# Fitting an antibody to an acidic helix of sulfite reductase

How does a protein grip a helix on which leucines lie among carboxylates and glutamines? It has to cover the greasy side chains while finding partners for the polar ones. That was the problem posed to an antibody Fv by this segment of the gammaproteobacterial sulfite reductase (NADPH) hemoprotein beta-component.

Target: MWQSHVAEVGLVGKAPDRYNLHLGGNKEGTRVPKMYKENISSAQILEELDLLVEQWSQDRKADEAFGDFVIRAGVVPEVLVSKRDFHA

Starting Fv: VH: EVQLVQSGAEVKKPGDSLKISCKGSGYTFSAYIIGWVRQKPGKGLEWMGIIDPGDSDTRYSPSSLGQVSISVDKSISTAYLQWSSLKASDTAMYYCARILTLYYNGRPSQIFKYWGQGTLVTVSS VL: QSVLTQPPSVSAAPGQKVTISCSGSNSNIGSNGVSWYQQLPETAPKLLIYENHIRRSGIPDRFSGSKSGTSATLGITGLQTGDEADYYCGTYDSSLGGYVFGTGTKVTVL

Predicted complex (target, then binder):
Amino acid sequence: MWQSHVAEVGLVGKAPDRYNLHLGGNKEGTRVPKMYKENISSAQILEELDLLVEQWSQDRKADEAFGDFVIRAGVVPEVLVSKRDFHA
Amino acid sequence: EVQLVQSGAEVKKPGDSLKISCKGSGYTFSAYIIGWVRQKPGKGLEWMGIIDPGDSDTRYSPSSLGQVSISVDKSISTAYLQWSSLKASDTAMYYCARILTLYYNGRPSQIFKYWGQGTLVTVSS
Amino acid sequence: QSVLTQPPSVSAAPGQKVTISCSGSNSNIGSNGVSWYQQLPETAPKLLIYENHIRRSGIPDRFSGSKSGTSATLGITGLQTGDEADYYCGTYDSSLGGYVFGTGTKVTVL
């Protein structure tokens, strides 16, 4: 794995005001965030993070970092899922 | 800010066709599923179906399948609900909503976070 | 059409507590996260709680949600006249292949 300065949340620019949102990194940068959603605007990113922070603040273990929470809670999915089940 | 703005109220007769609209703004329209929810007078909320604006993939509730058509026009960020022949029983408030999919314990959960203001459709002779 | 059963109405005096049950099955509440929606008179529904118990930002903690088995519960403490509304549970149902809402509960403040 390539070592980089990554935070718990990563953004990859695609176009003006279009990003891929990555989650599940750690503050030390030893765990790379995984892509969570692609090609969304900065406003949509704030909306997504608002909901995830709501979940974290209400369900986190003591001293649990946001990046660790989203891994433990299974927020970052392992496979793409069908829209048939309302999956993203 | 995310907004869903629906077309105005409609007064129709049985047999009329109708197409009502839901225009999304403040987000990437093609990135989020739009759902339609019906509420008949004095009754509860009833899920009618969904559309993915990215590929126009649709899914209908059993009561809506074959009775109504859901579509989108991505060029104007608008979803539609359409009847070819209205019935008196179609009298209802119709809401569009943007569906956000969340994950918890590897399981997806759908929530209706943003709602349009509703379109009242009255079908009477 | 709904497969989630709620009481038609509940009522209490200001300051009291009400609870609203939502009964389902393994294919819906038993397997999927439950949301709660408030519909004030003549308005669109508003999301209060999602993932069984997570309050939306701006929703006071006197609103609470929980789930046990195939049933979910919304609790409202410190009841206020502004809480008079219809309340709906909702979740995905795998046997239906779609979303379902509960039958709805009218909360009346006496």
């Amino acid at each position: 794995m390539w070592q980089s300065h990554v935070a718990e949340v990563g953004l990859v620019g695609k176009a003006p005001d279009r990003y891929n949102l990555h989650l599940g990194g750690n503050k030390e940068g030893t765990r790379v965030p995984k892509m969570y959603k692609e090609n969304i605007s900065s406003a949509q990113i704030l909306e997504e993070l608002d909901l995830l922070v709501e979940q974290w603040s209400q369900d986190r273990k003591a001293d649990e970092a946001f990046g660790d929470f989203v891994i433990r809670a299974g927020v970052v999915p392992e496979v793409l899922v069908s829209k048939r089940d309302f999956h993203a | 800010e995310v907004q869903l703005v629906q077309s105005g109220a409609e007064v129709k007769k049985p047999g009329d066709s109708l197409k009502i609209s839901c225009k999304g703004s403040g987000y990437t329209f093609s990135a989020y599923i739009i759902g339609w929810v019906r509420q008949k007078p004095g009754k509860g909320l009833e899920w009618m179906g969904i559309i993915d604006p990215g590929d126009s993939d649709t899914r209908y509730s059993p009561s809506s399948l074959g009775q109504v058509s859901i579509s989108v026009d991505k060029s104007i960020s608008t979803a539609y609900l359409q009847w070819s022949s209205l019935k008196a029983s179609d009298t209802a408030m119709y809401y569009c909503a943007r569906i956000l999919t969340l994950y918890y314990n590897g399981r997806p959960s759908q929530i209706f976070k943003y709602w349009g203001q509703g379109t009242l459709v009255t079908v009477s002779s | 059409q709904s497969v989630l059963t709620q009481p038609p109405s509940v009522s209490a005096a200001p300051g009291q507590k009400v609870t609203i049950s939502c009964s389902g099955s393994n294919s819906n509440i038993g397997s999927n996260g439950v949301s709660w929606y408030q519909q004030l008179p003549e308005t669109a529904p508003k999301l209060l709680i999602y993932e069984n118990h997570i309050r939306r930002s701006g929703i006071p903690d006197r609103f609470s949600g929980s789930k046990s088995g195939t049933s979910a519960t919304l609790g409202i403490t410190g009841l206020q006249t502004g809480d008079e509304a219809d309340y709906y549970c909702g979740t995905y149902d795998s046997s239906l292949g779609g979303y379902v809402f509960g039958t709805g509960t009218k909360v009346t403040v006496l």

Every structure and binding outcome here was computed, and none was measured. H: and L: mark the antibody's heavy and light chains, each numbered sequentially; target residues have no prefix. The template means the best design so far.

## 1. H:Tyr32→Trp + H:Tyr103→Arg + L:Tyr50→Glu + L:Tyr92→Val

These tyrosines lay, respectively, against Gln44, Val75 and Val81, the helix around Leu51, and Phe86. Replacing them made the binder far less sticky in the prediction, with no reliable pose. A carboxylate beside Glu54 might have been repelled, but four mutations shared the blame.

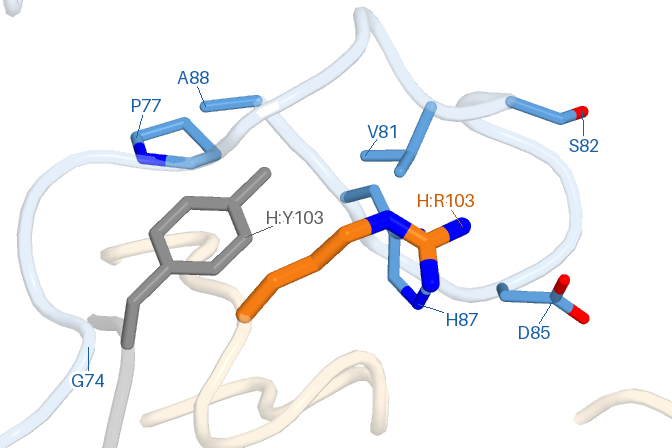
H:Tyr103→Arg near Val81 and Asp85, overlaid on the template's pose, with the old side chain gray, the new orange and the target blue. In every panel, a dashed line is a polar contact in that particular model; the discussion ignores those that don't recur across predictions.

## 2. H:Thr28→Val + H:Tyr104→Trp

H:Thr28 hydrogen-bonded to Gln44, while H:Tyr104 bonded to Asp59 and rested on Ala73. Predicted affinity sank below the template's. The model found no convincing arrangement, perhaps because two bonding hydroxyls had gone.

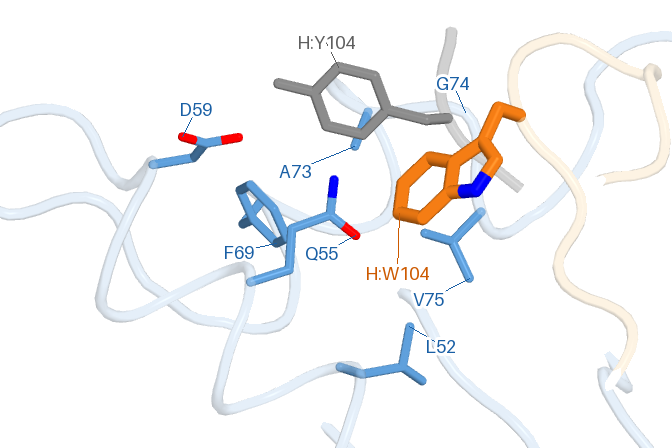
H:Tyr104→Trp near Gln55, Asp59 and Ala73.

## 3. H:Tyr103→Gly + L:Tyr92→Phe

The heavy-chain ring covered Val75 and Val81, and the light-chain ring met Phe86. This design was predicted to perform far worse than the template, and its placement was uncertain. Glycine may have loosened CDR-H3, although the second mutation could also have mattered.

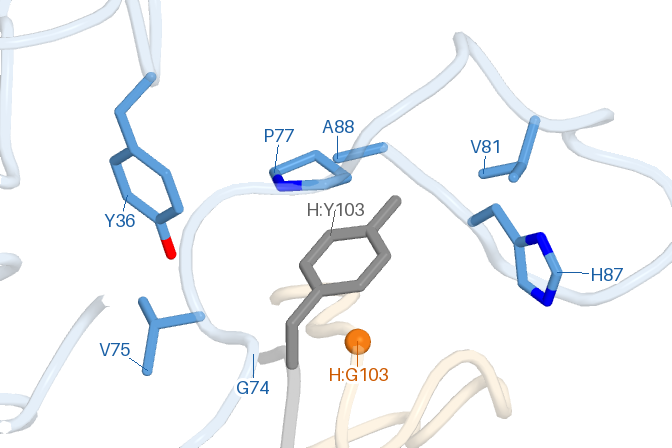
H:Tyr103→Gly near Val75 and Val81, overlaid on the template's pose.

## 4. L:Tyr50→Phe + L:His53→Asn

L:Tyr50, a framework residue, leaned on Leu51 and Gln55 and hydrogen-bonded to Glu54 and the Leu51 backbone. L:His53 bonded to Asp59. The modelled association was far weaker, without a dependable pose. Both changes looked conservative, but phenylalanine has no hydroxyl and asparagine has a shorter reach, so polar anchors were plausibly lost.

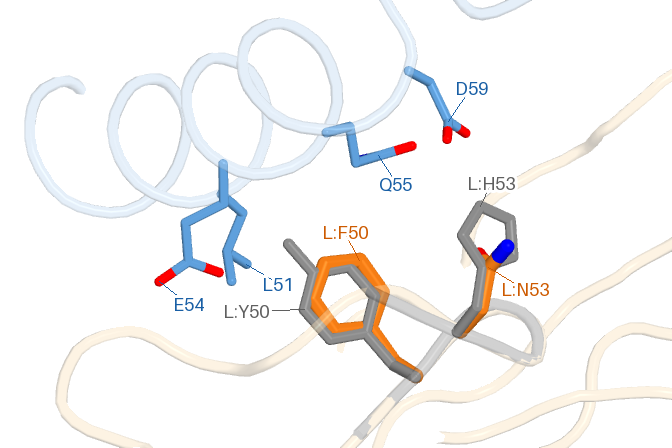
L:Tyr50→Phe + L:His53→Asn beside Leu51, Glu54 and Asp59, overlaid on the template's pose.

## 5. H:Tyr104→Phe + H:Lys113→Leu

The tyrosine bonded to Asp59; the lysine formed a salt bridge with Glu47 and touched Leu51. The design was predicted to be neither stronger nor weaker, and the template stayed. The pose changed, however: H:Phe104 now met Val9 and Leu11, and H:Leu113 only grazed Leu46 and Asp50. The tie therefore did not show that the original polar contacts were dispensable.

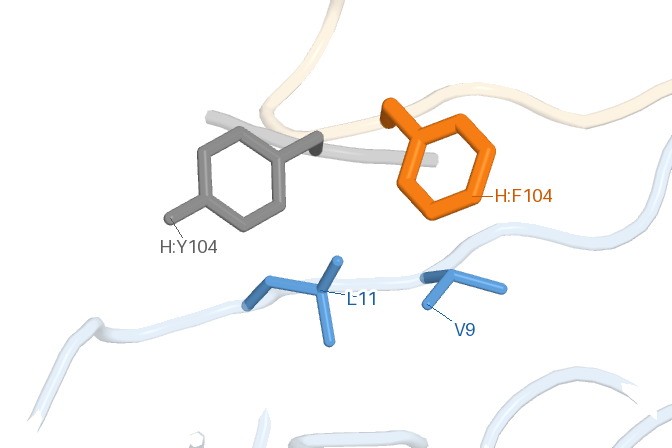
H:Tyr104→Phe near Val9 and Leu11, with the old binder overlaid on the new pose.

## 6. H:Gly26→Ser + H:Gly106→Arg

H:Gly26 had no lasting contact, and H:Gly106 brushed Ala73 and Gly74. The mutations left the binder less sticky in the model, with no settled pose. Arginine may have crowded the target's loop, or either glycine may have permitted a necessary backbone bend.

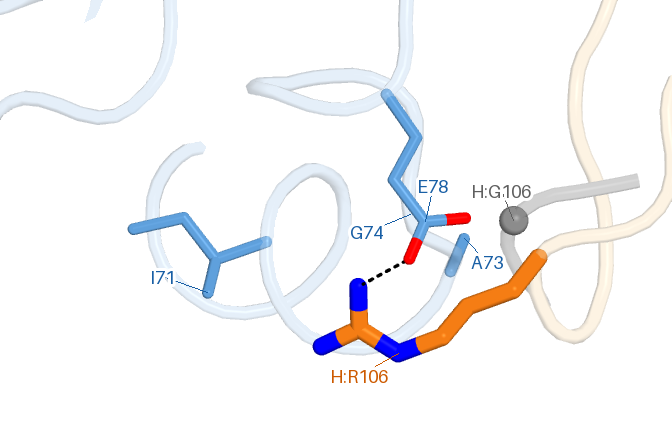
H:Gly106→Arg near Ala73, Gly74 and Glu78.

## 7. L:Leu96→Gln + L:Gly97→Asp

Neither CDR-L3 residue steadily touched the target. Predicted affinity stayed about level, so the template was retained. The replacements made no stable contacts either. Elsewhere, L:Tyr50 gained packing on Glu54 while H:Asp52 lost its salt bridge to Lys83 and H:Tyr103 left Val81.

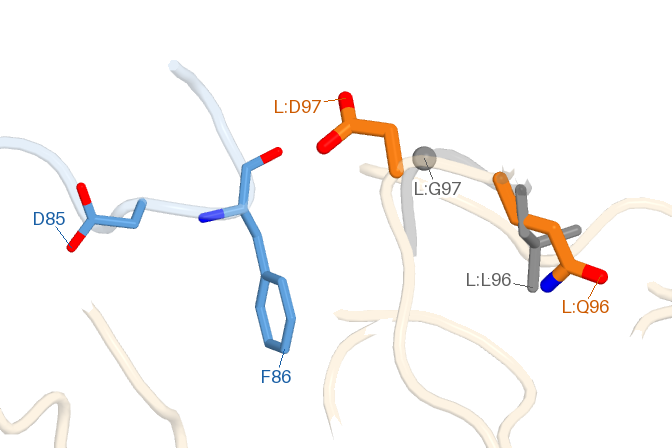
L:Leu96→Gln + L:Gly97→Asp, shown with Asp85 and Phe86.

## 8. H:Ala31→Ser + L:Ile54→Thr

The alanine just reached Gln44, and the isoleucine lay across Glu54, Gln55 and Gln58. This design performed better in the prediction and became the template. H:Ser31 settled against Gln44, while L:Thr54 kept Glu54 and Gln55. Small hydroxyl side chains probably suited these polar surroundings, though their contributions were not separated. CDR-H3 also adjusted: H:Tyr104 switched its hydrogen bond from Asp59 to Gln55 and took over Val75 from H:Tyr103, and H:Asn105 lost its backbone bond to Ala73.

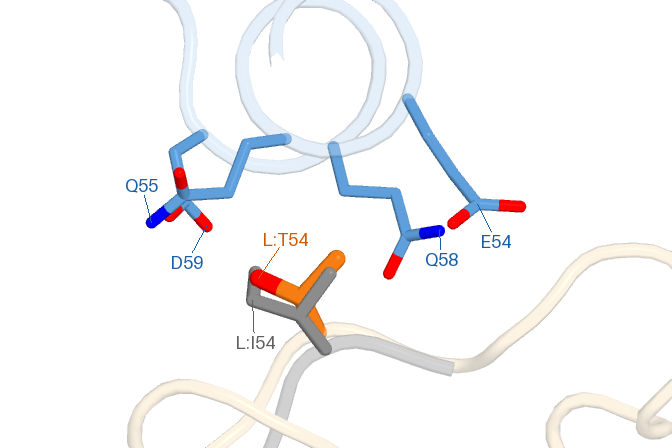
L:Ile54→Thr beside Glu54, Gln55 and Gln58.

## 9. H:Tyr103→Gln + L:Tyr50→Thr

H:Tyr103 now bonded through its backbone to Tyr36 and rested on Lys37 and Val81. L:Tyr50 spanned Leu51, Glu54 and Gln55. The computed interaction was far weaker, and no trustworthy pose emerged. Threonine offered a hydroxyl, but probably could not place it where tyrosine had; the glutamine's share was unknown.

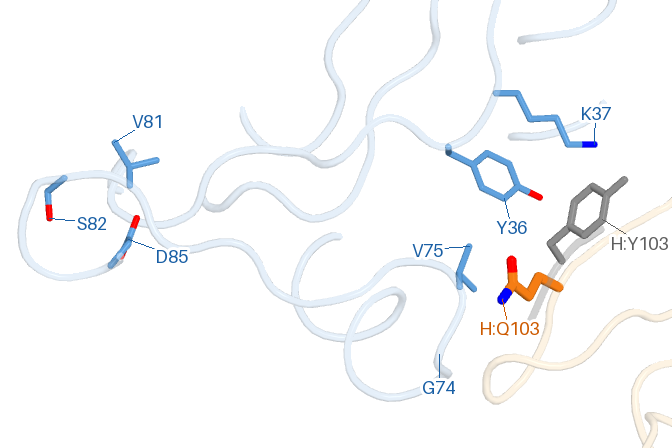
H:Tyr103→Gln near Tyr36, Lys37 and Val81.

## 10. H:Leu100→Lys + H:Tyr104→Ser + L:Glu51→Arg + L:Tyr92→Ser

H:Leu100 lay on Glu47 and Leu51, and H:Tyr104 on Gln55, Ala73 and Val75. L:Glu51 skimmed Gln55, while L:Tyr92 met Phe86 and the Asp85 backbone. The design was predicted to be a far weaker binder and could not be placed confidently. Positive charge might seem apt for an acidic helix, but any benefit was perhaps outweighed by losing a leucine and two rings.

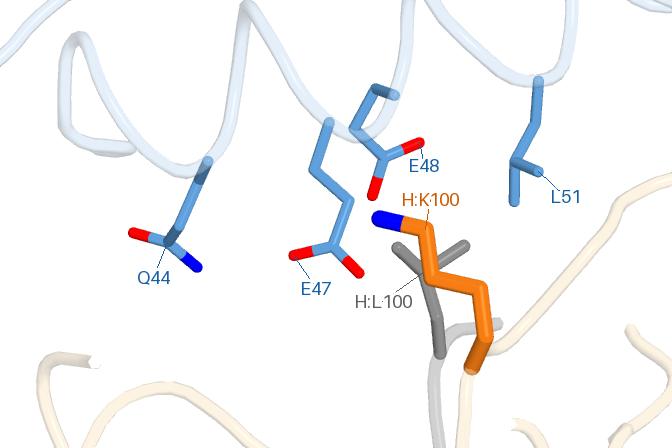
H:Leu100→Lys near Glu47, Glu48 and Leu51, overlaid on the template's pose.

## 11. H:Arg59→Lys + H:Leu100→Val

The arginine touched His87, and the leucine sat on Glu47 and Leu51. These mutations made the modelled binder stickier, and both were carried forward. H:Lys59 had no steady contact. H:Val100 lay on Glu48 and Leu51, and neighbouring H:Leu102 also reached Glu48. A smaller hydrophobe may have let the loop nestle against the helix, although valine was never tested alone.

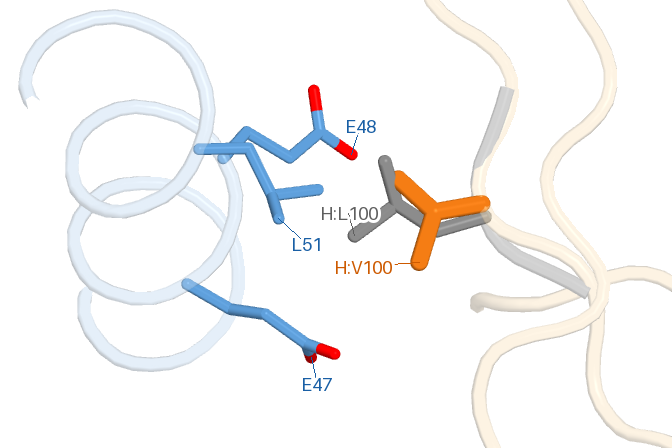
H:Leu100→Val beside Glu47, Glu48 and Leu51.

## 12. H:Tyr32→Phe + H:Tyr103→Thr + H:Asn105→Gly + H:Tyr114→Ser

H:Tyr32 rested on Gln44 and bonded to Glu47, which H:Tyr114 scarcely reached. H:Tyr103 and H:Asn105 made backbone hydrogen bonds to Tyr36 and Gly74. Predicted affinity rose, and this design became the template.

H:Phe32 gave up the hydrogen bond but covered Ala43, Gln44 and Glu47, while H:Ser114 made no steady contact. Both backbone bonds survived, and H:Thr103 still touched Lys37, so position 103 did not require a ring here. H:Ser31 gained a bond to Ser41 and H:Leu102 reached Leu52, while H:Val100 and H:Tyr104 shed some packing. Better seating on the helix was a plausible reason, but no single mutation could be credited.

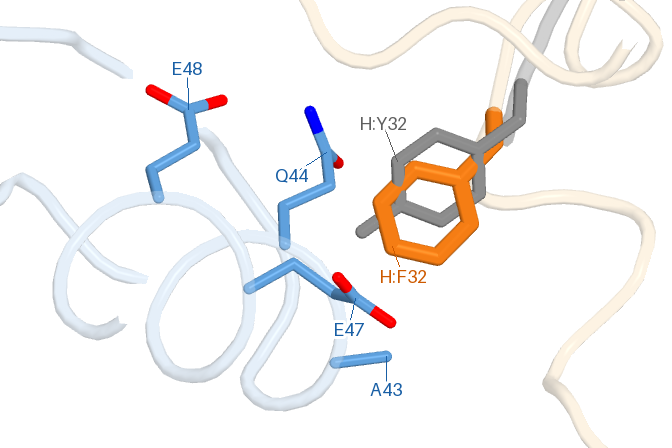
H:Tyr32→Phe beside Ala43, Gln44 and Glu47.

## 13. H:Asp57→Pro + H:Gly105→Val + L:Tyr50→Lys + L:Gly98→Ser

H:Gly105 held the Gly74 backbone and L:Tyr50 covered Leu51, Glu54 and Gln55; the other two lacked steady contacts. The design was predicted to perform far worse. Yet H:Val105 kept its bond and added Val76, and L:Lys50 kept Leu51 and formed a salt bridge with Glu54. Packing on Glu54 and Gln55 disappeared, as did that of L:Arg56 on Leu51. A charge pair may have been a poor substitute for the ring, or the other mutations may have strained their loops.

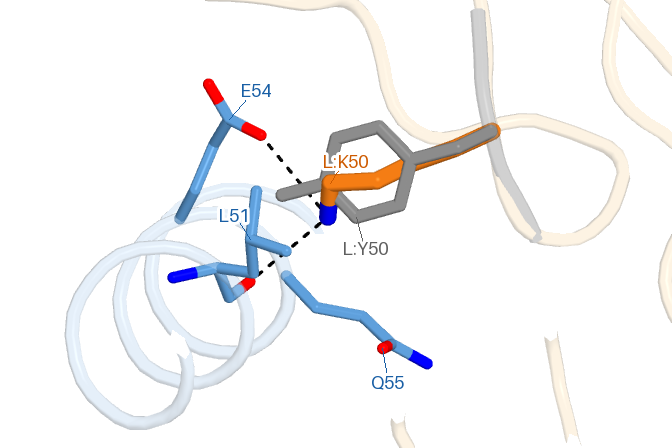
L:Tyr50→Lys beside Leu51, Glu54 and Gln55.

## 14. H:Phe32→Tyr + H:Thr101→Tyr

H:Phe32 lay on Ala43, Gln44 and Glu47, and the H:Thr101 backbone bonded to Lys37. The modelled association was weaker than the template's. H:Tyr101 kept its bond and H:Tyr32 regained one to Glu47, but the ring left Ala43. The H:Ser31 bond to Ser41 and the H:Leu102 contact with Leu52 also vanished. This suggested that phenylalanine seated the loops better, though added bulk at 101 could also have been responsible.

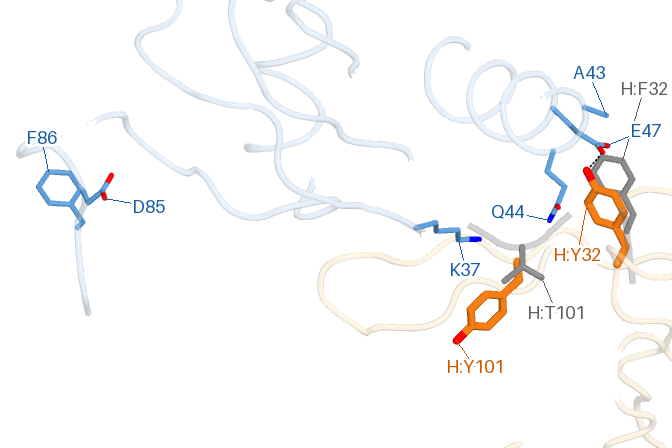
H:Phe32→Tyr + H:Thr101→Tyr, shown with Lys37, Ala43, Gln44 and Glu47.

## 15. H:Asp57→Thr + L:Gly97→Pro

Neither residue had a lasting partner on the target. The design was predicted to be neither stronger nor weaker, and the template stood. The new side chains also stayed clear of the interface, which probably explained the tie.

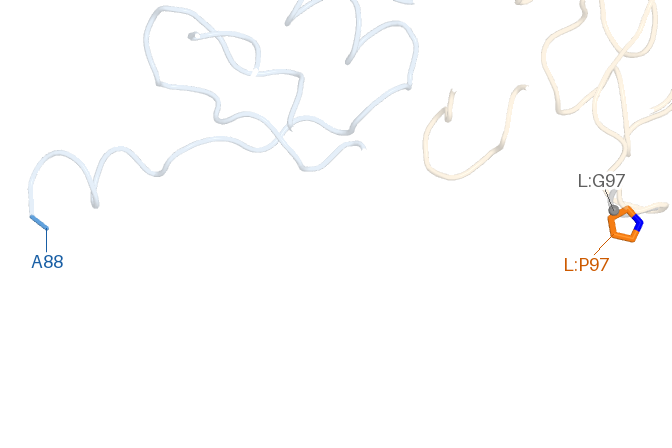
L:Gly97→Pro, shown with Ala88.

## What this target wants

Design 12 was the best overall, with a confidently modelled interface and far better predicted binding than the start. It carried H:Ala31→Ser + H:Tyr32→Phe + H:Arg59→Lys + H:Leu100→Val + H:Tyr103→Thr + H:Asn105→Gly + H:Tyr114→Ser + L:Ile54→Thr.

Final Fv: VH: EVQLVQSGAEVKKPGDSLKISCKGSGYTFSSFIIGWVRQKPGKGLEWMGIIDPGDSDTKYSPSSLGQVSISVDKSISTAYLQWSSLKASDTAMYYCARIVTLTYGGRPSQIFKSWGQGTLVTVSS VL: QSVLTQPPSVSAAPGQKVTISCSGSNSNIGSNGVSWYQQLPETAPKLLIYENHTRRSGIPDRFSGSKSGTSATLGITGLQTGDEADYYCGTYDSSLGGYVFGTGTKVTVL

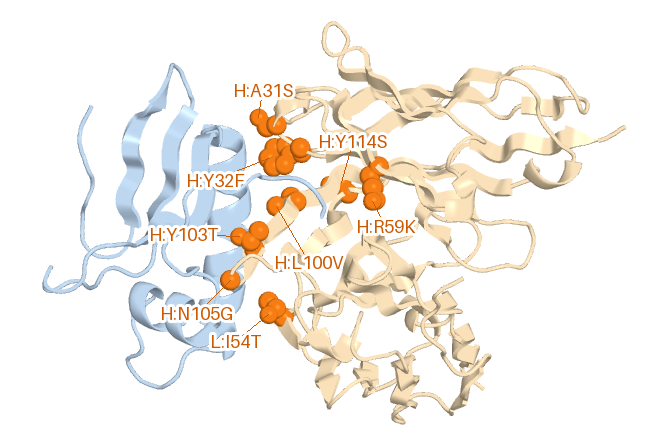
The final complex, with the target pale blue, the binder pale orange and side chains that differ from the start as orange spheres.

The predictions favored hydrophobes along the helix: H:Phe32 at Ala43, and H:Val100 and H:Leu102 at Leu51 and Leu52. Around them, H:Arg98 and H:Lys113 paired with Glu47, L:Arg56 with Asp50 and Glu54, and L:His53 with Asp59. Small hydroxyl residues suited the polar edges at H:31 and L:54. Backbone bonds from H:101, H:103 and H:105 held Lys37, Tyr36 and Gly74, with threonine or glycine sufficient at those binder positions.

The predictions also favored tyrosine at L:50 and H:104, where it combined packing with hydrogen bonding. Every design replacing L:Tyr50 fared far worse, and every replacement of H:Tyr104 came with a lost or changed pose, though always alongside other mutations. With that caveat, the models argued against giving up those rings, putting charge at H:100, or adding bulk at H:101 and H:106.